# Designing an antibody Fv against the putative acetyltransferase SACOL2570

A lysine stands out in this site on the bacterial putative acetyltransferase SACOL2570: it carries a positive charge along a strand where its neighbours are valine, isoleucine and methionine. All structures and outcomes described here come from computation, and none has been measured.

Target sequence: MYLLAYIREYAWVGAGATILPGVCIGRHAIVGAGSVVTKDVPDYAVAVGNPAKVIKMLDKEKFQED

Starting design: VH: QVQLVQSGAEVKKPGASVKVSCKASGYTFGAYFMTWVRQAPGQGLEWMGWIFPPLGRTNYAQRLQGRVTMTTDTSTSTAYMELRSLRSDDTAVYYCARDDLENEEGSGSALDPWGQGTLVTVSS VL: DIQMTQSPSSLSASVGDRVTITCRASQSVGDQLNWYQQKPGKAPKLLISAASGLGSGVPSRFSGSGSGTDFTLTISSLQPDDFATYYCQQGWYDPTTFGQGTKLEIK

Computed backbone of the complex, before any changes:
Amino acid sequence: MYLLAYIREYAWVGAGATILPGVCIGRHAIVGAGSVVTKDVPDYAVAVGNPAKVIKMLDKEKFQED
Amino acid sequence: QVQLVQSGAEVKKPGASVKVSCKASGYTFGAYFMTWVRQAPGQGLEWMGWIFPPLGRTNYAQRLQGRVTMTTDTSTSTAYMELRSLRSDDTAVYYCARDDLENEEGSGSALDPWGQGTLVTVSS
Amino acid sequence: DIQMTQSPSSLSASVGDRVTITCRASQSVGDQLNWYQQKPGKAPKLLISAASGLGSGVPSRFSGSGSGTDFTLTISSLQPDDFATYYCQQGWYDPTTFGQGTKLEIK
Repeated sequence: MYLLAYIREYAWVGAGATILPGVCIGRHAIVGAGSVVTKDVPDYAVAVGNPAKVIKMLDKEKFQED
Repeated sequence: QVQLVQSGAEVKKPGASVKVSCKASGYTFGAYFMTWVRQAPGQGLEWMGWIFPPLGRTNYAQRLQGRVTMTTDTSTSTAYMELRSLRSDDTAVYYCARDDLENEEGSGSALDPWGQGTLVTVSS
Repeated sequence: DIQMTQSPSSLSASVGDRVTITCRASQSVGDQLNWYQQKPGKAPKLLISAASGLGSGVPSRFSGSGSGTDFTLTISSLQPDDFATYYCQQGWYDPTTFGQGTKLEIK
């Protein structure tokens, strides 16, 4: 059985990040370089670390032209 | 050693523009948000906005929307903040600060280091 | 925008005193609250990140606590170098916001 990782539109994933199977990286999310993402990252969230932790929520009102 | 070195003080007249530079060294410039904060004489800290260099994405303070532009030049590791249509109440020290995302324990988003500040005086 | 309210706005204290400064957010910011020290003519300096994480090179007499909406910066025994203005900042919501500052003066 294969579990896929999903990277949604406009997400940015830094160099050397590891995204585990079954994880979704939300729209406009930012994953810091070298992070290990073990759980979904919400839309507009910034996540860093190993294991990655959401540390900031970007202002979605500033992304009006997806 | 991480450093942010800003351009020198400027004196401007109302209606002019100013562009302050912030040269970064000692870290991977394109991996961090760069935040601009200003401080009017005797006042507190006012967030102006940030830029995320890999995407060129910005978010500006609502009060400054339409008057401010933040840019970067990755080849020189330099961030820029331009403020247009200057008024006397734009007189302030302008700081750049790196939004530190290197915390491996996920301790959070904090501004470190700060540039030395750039005094912009707007007078008639 | 999240409003950050510091108390007190100013305070006088003597070397050796224990000082507590508080910061209240208008809504929960989790643990994403930072403290900065600023001396006249200088840029702010990070003291505390993520409510309680001591910044690099910051003396252990500084400590932070709190989560959600109520946060505290404590200086356990004031030194002459500690007379400055202190700012809290929430880093969770965009836009980030600062408290109005607390000026700590020598008594």

Binder residues are marked VH or VL, and numbering is sequential along each chain, with no antibody scheme applied.

In the starting model, that lysine, target Lys56, forms a salt bridge with VH Asp99 and hydrogen bonds with VH Ser109 and the backbone of VL Gly91. VL Trp92 lies along the same target strand, from Val54 to Met57. VH Phe33 covers target Ile30, Val46 and Leu58, while CDR-H2 gathers around target Trp12, a loop residue. Each step is made on the baseline, the best design so far, and is compared with it.

## Step 1

Q: What follows from VH Pro54→Phe in CDR-H2, VH Leu101→Met in CDR-H3 and VL Gln32→Tyr in CDR-L1?

A: The combination is predicted to be strongly deleterious, so the starting design remains the baseline. Beforehand, VH Pro54 rests on target Trp12, VL Gln32 rests on target Ile55, and VH Leu101 only grazes target Val46, Val48 and Ile55. The variant cannot be placed reliably on the target, leaving no new contacts to explain the loss or single out an edit.

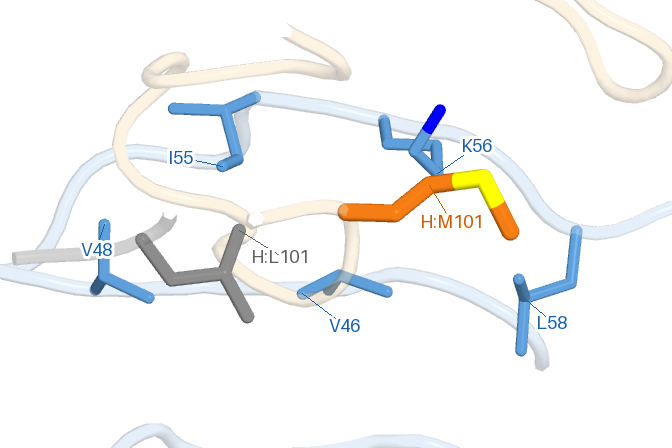
VH Leu101→Met, with the variant laid onto the earlier pose, is shown near target Val46, Val48 and Ile55 (old side chain gray, new one orange, target residues blue). The close-ups each come from a single predicted structure, whose polar contacts are dashed; only those that persist from model to model count as bonds in the text.

## Step 2

Q: How does VL Gly91→Thr in CDR-L3 fare?

A: This edit is predicted to be beneficial and enters the baseline. Both residues hydrogen-bond to target Lys56 through their backbone, and neighbouring VL Trp92 stops packing against that lysine, so the contacts do not explain the gain. One possibility is that threonine, being less flexible than glycine, steadies the loop.

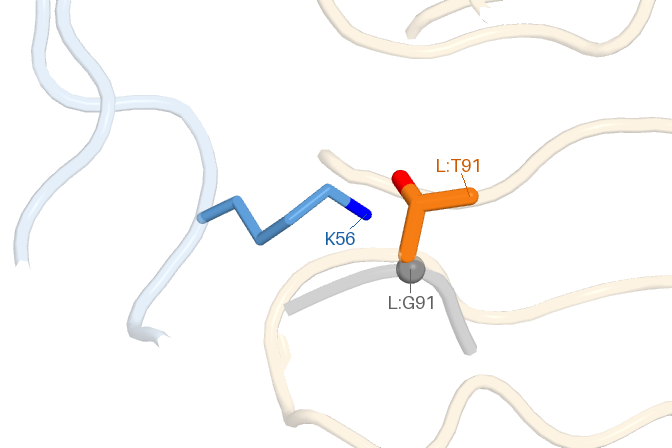
VL Gly91→Thr is shown beside target Lys56.

## Step 3

Q: What happens when VH Asn103→Phe and VH Ser109→Glu in CDR-H3 accompany VL Trp92→Phe in CDR-L3?

A: Together they are predicted to be neutral, and none is kept. VH Glu109 replaces serine's hydrogen bond to target Lys56 with packing and a salt bridge, but VH Asp99 loses its own bridge to that lysine. VL Phe92 keeps tryptophan's strand contacts and also reaches target Lys56. VH Phe103 finds no lasting partner, where asparagine brushed target Val48 and Gly49.

Elsewhere, CDR-H3 gains packing on target Val46 and Val48, while VL Asp94 loses a hydrogen bond to the backbone of target Asp59. Gains and losses may cancel.

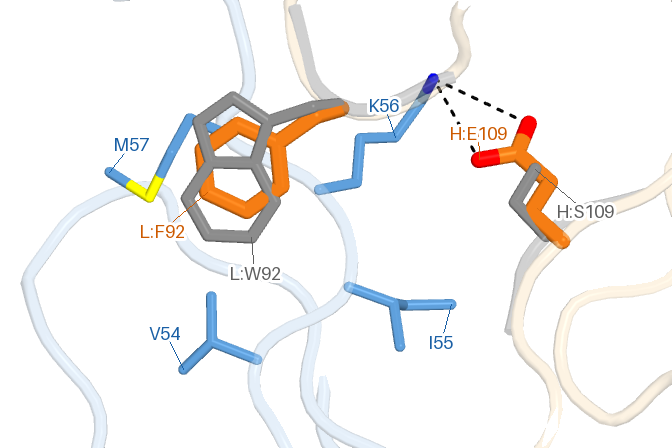
VL Trp92→Phe and VH Ser109→Glu appear with target Val54 through Met57.

## Step 4

Q: What is the effect of VH Leu101→Met and VH Ser109→Leu in CDR-H3, with VL Thr96→Glu in CDR-L3?

A: The set is predicted to be beneficial, and all three edits carry forward. VL Glu96 lies against target Lys56 and forms a salt bridge with it, where threonine had no stable contact. VH Leu109 trades serine's hydrogen bond for packing on target Ile55 and Lys56. VH Met101 meets target Val48, as leucine does in the preceding baseline.

VL Asp94 also gains a salt bridge to target Lys56, giving up its backbone hydrogen bond with target Met57 and its contact with target Leu58. VH Asp99 loses its bridge. Lysine has a hydrocarbon stem and a charged tip, so a mix of nonpolar and acidic partners plausibly suits it, although no single edit can take the credit.

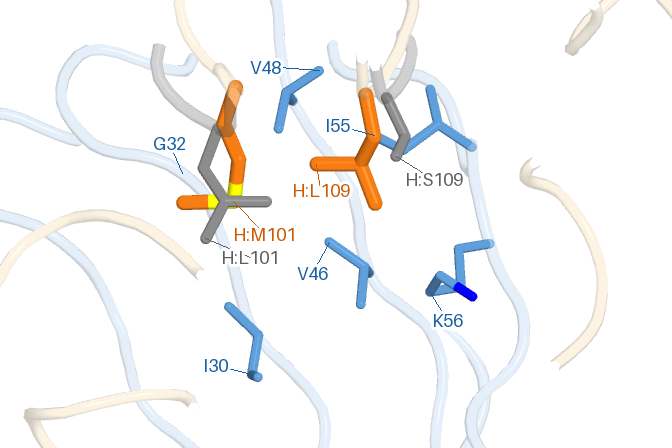
VH Leu101→Met and VH Ser109→Leu are drawn with target residues including Val48, Ile55 and Lys56.

## Step 5

Q: What does VH Leu109→Glu in CDR-H3 do on its own?

A: It is predicted to be deleterious, and leucine stays. Glutamate keeps the contact with target Ile55 and exchanges packing on target Lys56 for a salt bridge, while VL Glu96 ceases to pack against that lysine. With VL Asp94 and VL Glu96 already pairing with the charge, another acid may crowd like charges together while removing useful nonpolar cover.

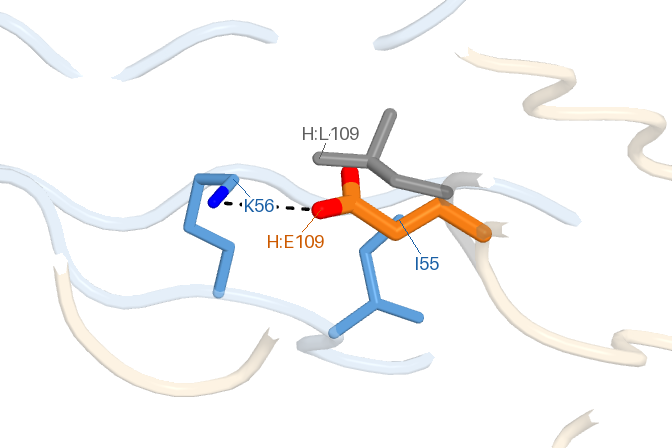
VH Leu109→Glu is shown next to target Ile55 and Lys56.

## Step 6

Q: How does the design respond to VH Met101→Leu and VH Ser107→Pro in CDR-H3, plus VL Trp92→Tyr in CDR-L3?

A: The result is predicted to be neutral, leaving the baseline unchanged. VH Leu101 keeps the contact with target Val48 and adds target Gly32. VH Pro107 settles against target Val48, where serine only skimmed target Val48, Lys53 and Ile55. VL Tyr92 reproduces tryptophan's strand packing and its backbone hydrogen bond with target Met57. Another aromatic ring seems tolerated in this combination, but the added contacts bring no net gain.

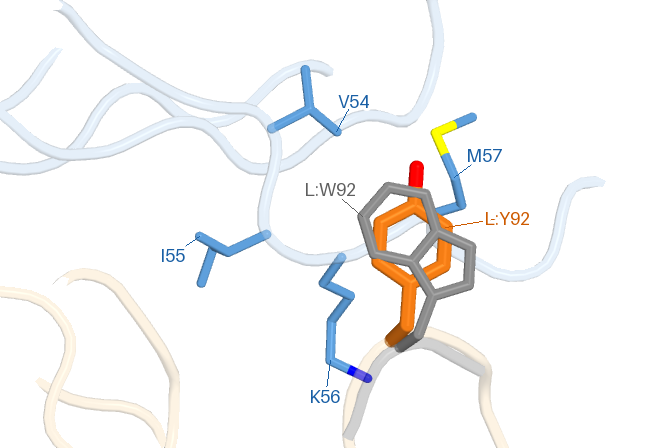
VL Trp92→Tyr is drawn along target Val54 through Met57.

## Step 7

Q: What comes of VH Trp50→Val in CDR-H2, with VH Met101→Ile and VH Leu109→Trp in CDR-H3?

A: These edits are predicted to be strongly deleterious as a group and are dropped. VH Val50 loses tryptophan's contact with target Leu58, which VH Phe33 now touches. VH Ile101 hardly reaches target Val48, against which methionine sat. VH Trp109 keeps target Ile55 and Lys56 and adds target Val46. Lost reach at VH 50 and 101 could be responsible, as could the added bulk at VH 109.

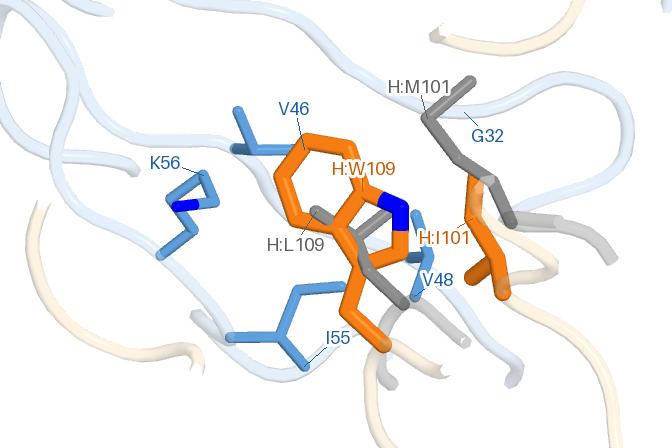
VH Leu109→Trp and VH Met101→Ile appear near target Val46, Val48, Ile55 and Lys56.

## Step 8

Q: How do VH Trp50→Ile in CDR-H2, VH Met101→Phe in CDR-H3 and VL Trp92→Met in CDR-L3 perform together?

A: They are predicted to be deleterious, and the baseline stands. VH Ile50 leaves target Leu58 to VH Phe33 and merely brushes target Lys56. VL Met92 retains target Ile55 and the backbone bond with target Met57, but loses the rest of tryptophan's strand packing. Target Lys56 also loses its hydrogen bond with VL Thr91 and its packing with VL Glu96.

In return, VH Phe101 touches target Gly32 as well as Val48, and VL Tyr93 meets target Met57. These additions apparently cannot make up for removing two broad rings, though the edits are not separated here.

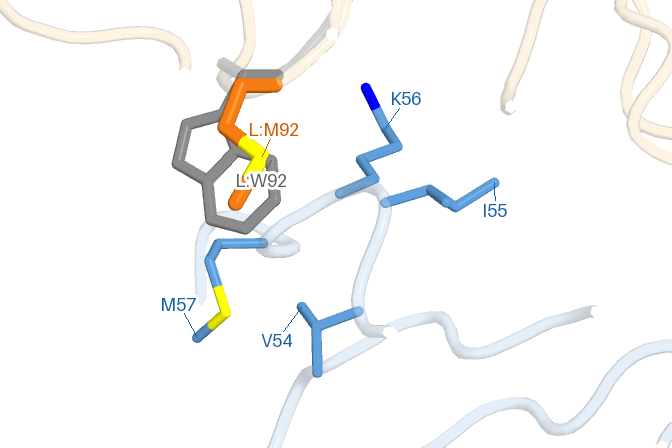
VL Trp92→Met is shown with target Val54 through Met57.

## Step 9

Q: What is the outcome of VL Trp92→Phe alone in CDR-L3?

A: The edit is predicted to be beneficial and joins the baseline. Like tryptophan, phenylalanine spans target Val54, Ile55, Lys56 and Met57 and shares a backbone-to-backbone hydrogen bond with target Met57. The contacts therefore offer no explanation, though the smaller ring may fit more comfortably. The same edit belongs to the neutral set in step 3, where its companions or the different baseline may mask its effect.

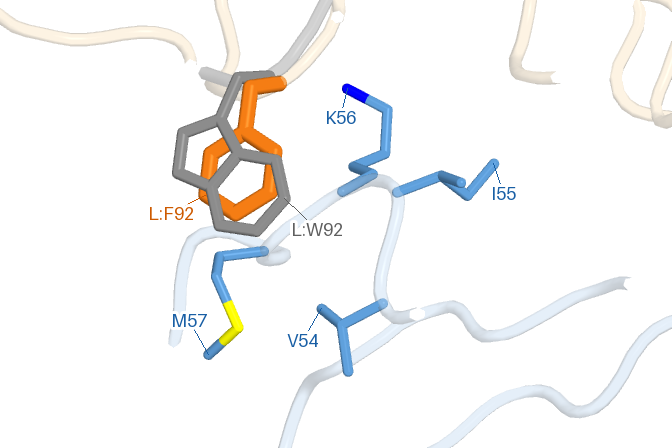
VL Trp92→Phe appears beside target Val54 through Met57.

## Step 10

Q: What results from VH Phe33→Gly in CDR-H1, VH Leu109→Val in CDR-H3 and VL Phe92→Tyr in CDR-L3?

A: This trio is predicted to be strongly deleterious and is discarded. With no side chain, VH Gly33 gives up target Ile30 and Val46. VH Phe52 also leaves target Trp12 and Ile30, and VH Pro54 leaves target Trp12. The shorter VH Val109 keeps target Ile55 but loses Lys56, while VL Tyr92 preserves phenylalanine's contacts.

New packing of VH Leu55 on target Ile30 and VH Asn103 on target Val48 does not compensate. The pattern suggests a disturbed hydrophobic cluster around VH 33, without isolating that edit.

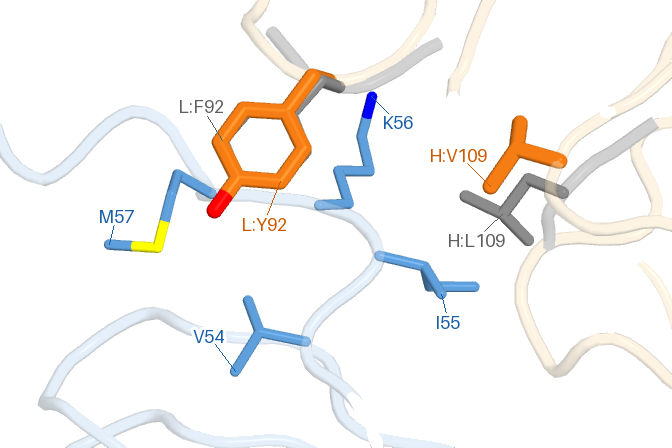
VL Phe92→Tyr and VH Leu109→Val are drawn with target Val54 through Met57.

## Step 11

Q: What happens with VH Leu109→Asp in CDR-H3, alongside VL Thr91→Val and VL Tyr93→Gln in CDR-L3?

A: The change is predicted to be strongly deleterious, so nothing carries forward. In the baseline, VH Leu109 covers target Ile55 and Lys56, the VL Thr91 backbone bonds to target Lys56, and VL Tyr93 leans on target Met57. The variant has no trustworthy modelled position, so its contacts are unknown. Replacing VH Leu109 with an acid echoes step 5, but either VL edit could contribute.

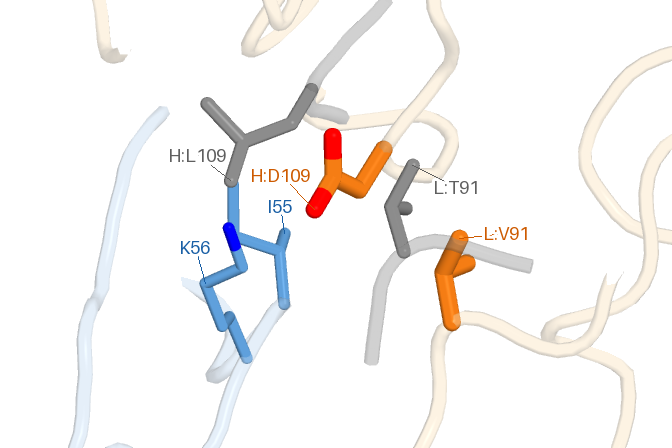
VH Leu109→Asp and VL Thr91→Val are shown with target Ile55 and Lys56.

## Step 12

Q: How does VH Asn103→Phe in CDR-H3 fare by itself?

A: It is predicted to be neutral, and asparagine remains. Asparagine has no consistent target contact, whereas the ring lies against target Gly49 and Asn50. A glycine and a polar side chain offer little hydrophobic surface, which may be why the new packing makes no clear difference.

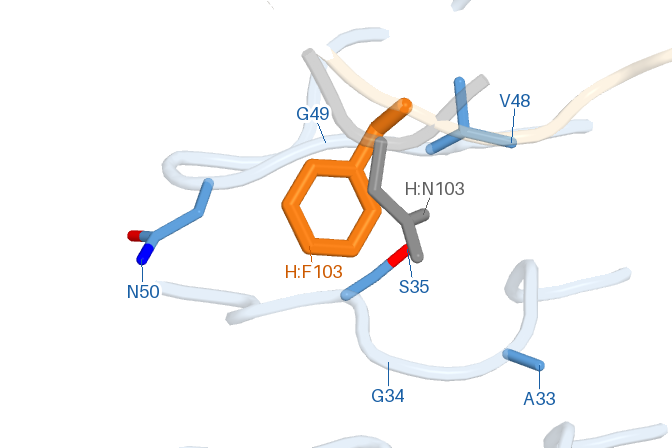
VH Asn103→Phe appears near target residues including Val48, Gly49 and Asn50.

## Step 13

Q: What is the effect of VH Leu55→Ile in CDR-H2?

A: The swap is predicted to be neutral and is not adopted. Both side chains rest on target Trp12. They match in size and are similarly hydrophobic, so the target's flat ring seems indifferent to where they branch.

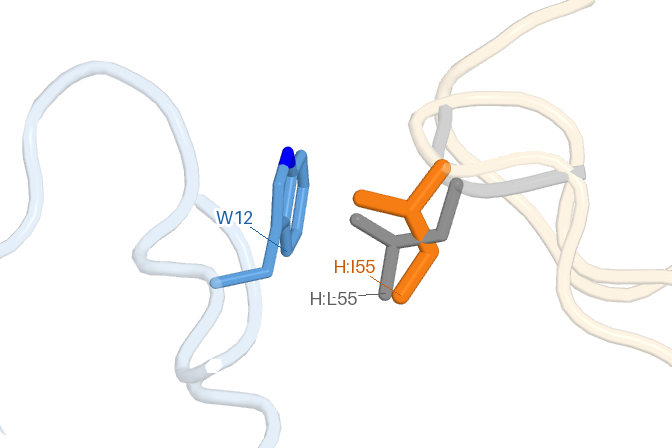
VH Leu55→Ile is drawn beside target Trp12.

## Step 14

Q: What follows from VH Phe33→Ile in CDR-H1?

A: This single edit is predicted to be strongly deleterious, and phenylalanine is retained. The ring sits against target Ile30 and Val46, whereas isoleucine maintains no contact with the target. Hydrophobicity alone appears insufficient: this patch probably needs the ring's reach and flat face, which also fits the glycine variant in step 10.

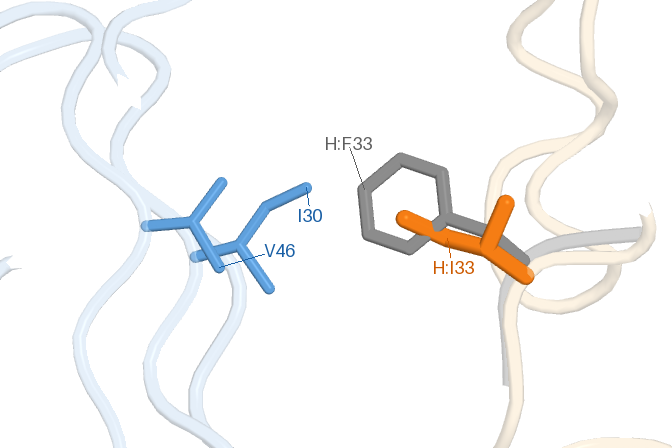
VH Phe33→Ile is shown with target Ile30 and Val46.

## Step 15

Q: How does the design respond to VL Phe92→His in CDR-L3?

A: Histidine is predicted to be deleterious here, so the baseline holds. It keeps the packing on target Lys56 and the backbone bond with target Met57, and adds a hydrogen bond to the backbone of target Ile55. However, it loses phenylalanine's packing on target Val54, Ile55 and Met57. A smaller, polar ring seems a poor match for these nonpolar side chains, even with the extra bond.

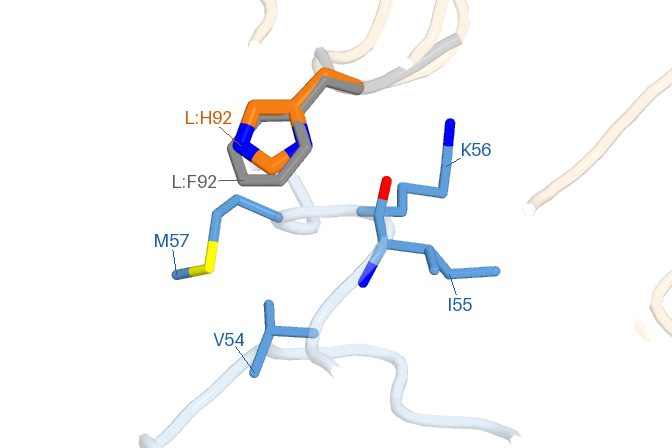
VL Phe92→His appears along target Val54 through Met57.

## The final design

The best design overall is the baseline from step 9, carrying VH Leu101→Met, VH Ser109→Leu, VL Gly91→Thr, VL Trp92→Phe and VL Thr96→Glu. Together these edits are predicted to be strongly beneficial relative to the start, and the interface is modelled with moderate confidence.

Final sequences: VH: QVQLVQSGAEVKKPGASVKVSCKASGYTFGAYFMTWVRQAPGQGLEWMGWIFPPLGRTNYAQRLQGRVTMTTDTSTSTAYMELRSLRSDDTAVYYCARDDMENEEGSGLALDPWGQGTLVTVSS VL: DIQMTQSPSSLSASVGDRVTITCRASQSVGDQLNWYQQKPGKAPKLLISAASGLGSGVPSRFSGSGSGTDFTLTISSLQPDDFATYYCQQTFYDPETFGQGTKLEIK

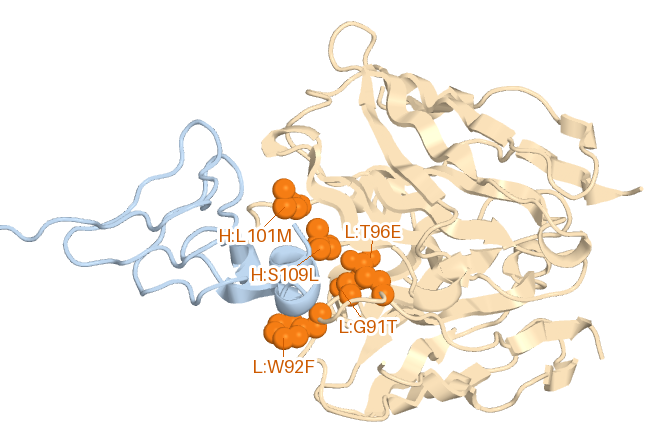
The whole final complex is shown with the target pale blue, the binder pale orange and the side chains that differ from the start as orange spheres.

## What this target wants from a binder

The predictions favor phenylalanine at VH 33, over target Ile30 and Val46, and at VL 92, along target Val54 to Met57. Around target Lys56, they favor leucine at VH 109 for packing and threonine over glycine at VL 91. Acids at VL 94 and 96 pair with the lysine's charge, and VH Trp50 covers target Leu58, although no step tests these alone. VH 55 accepts leucine or isoleucine against target Trp12, and a ring at VH 103 adds no clear benefit.

The predictions disfavor smaller, nonaromatic residues at VH 33, histidine at VL 92 and an acid in place of VH Leu109. Less certainly, they argue against shrinking VH Trp50 or putting methionine at VL 92. Where a single edit trades nonpolar packing on the target strand for a new salt bridge or hydrogen bond, they favor keeping the packing.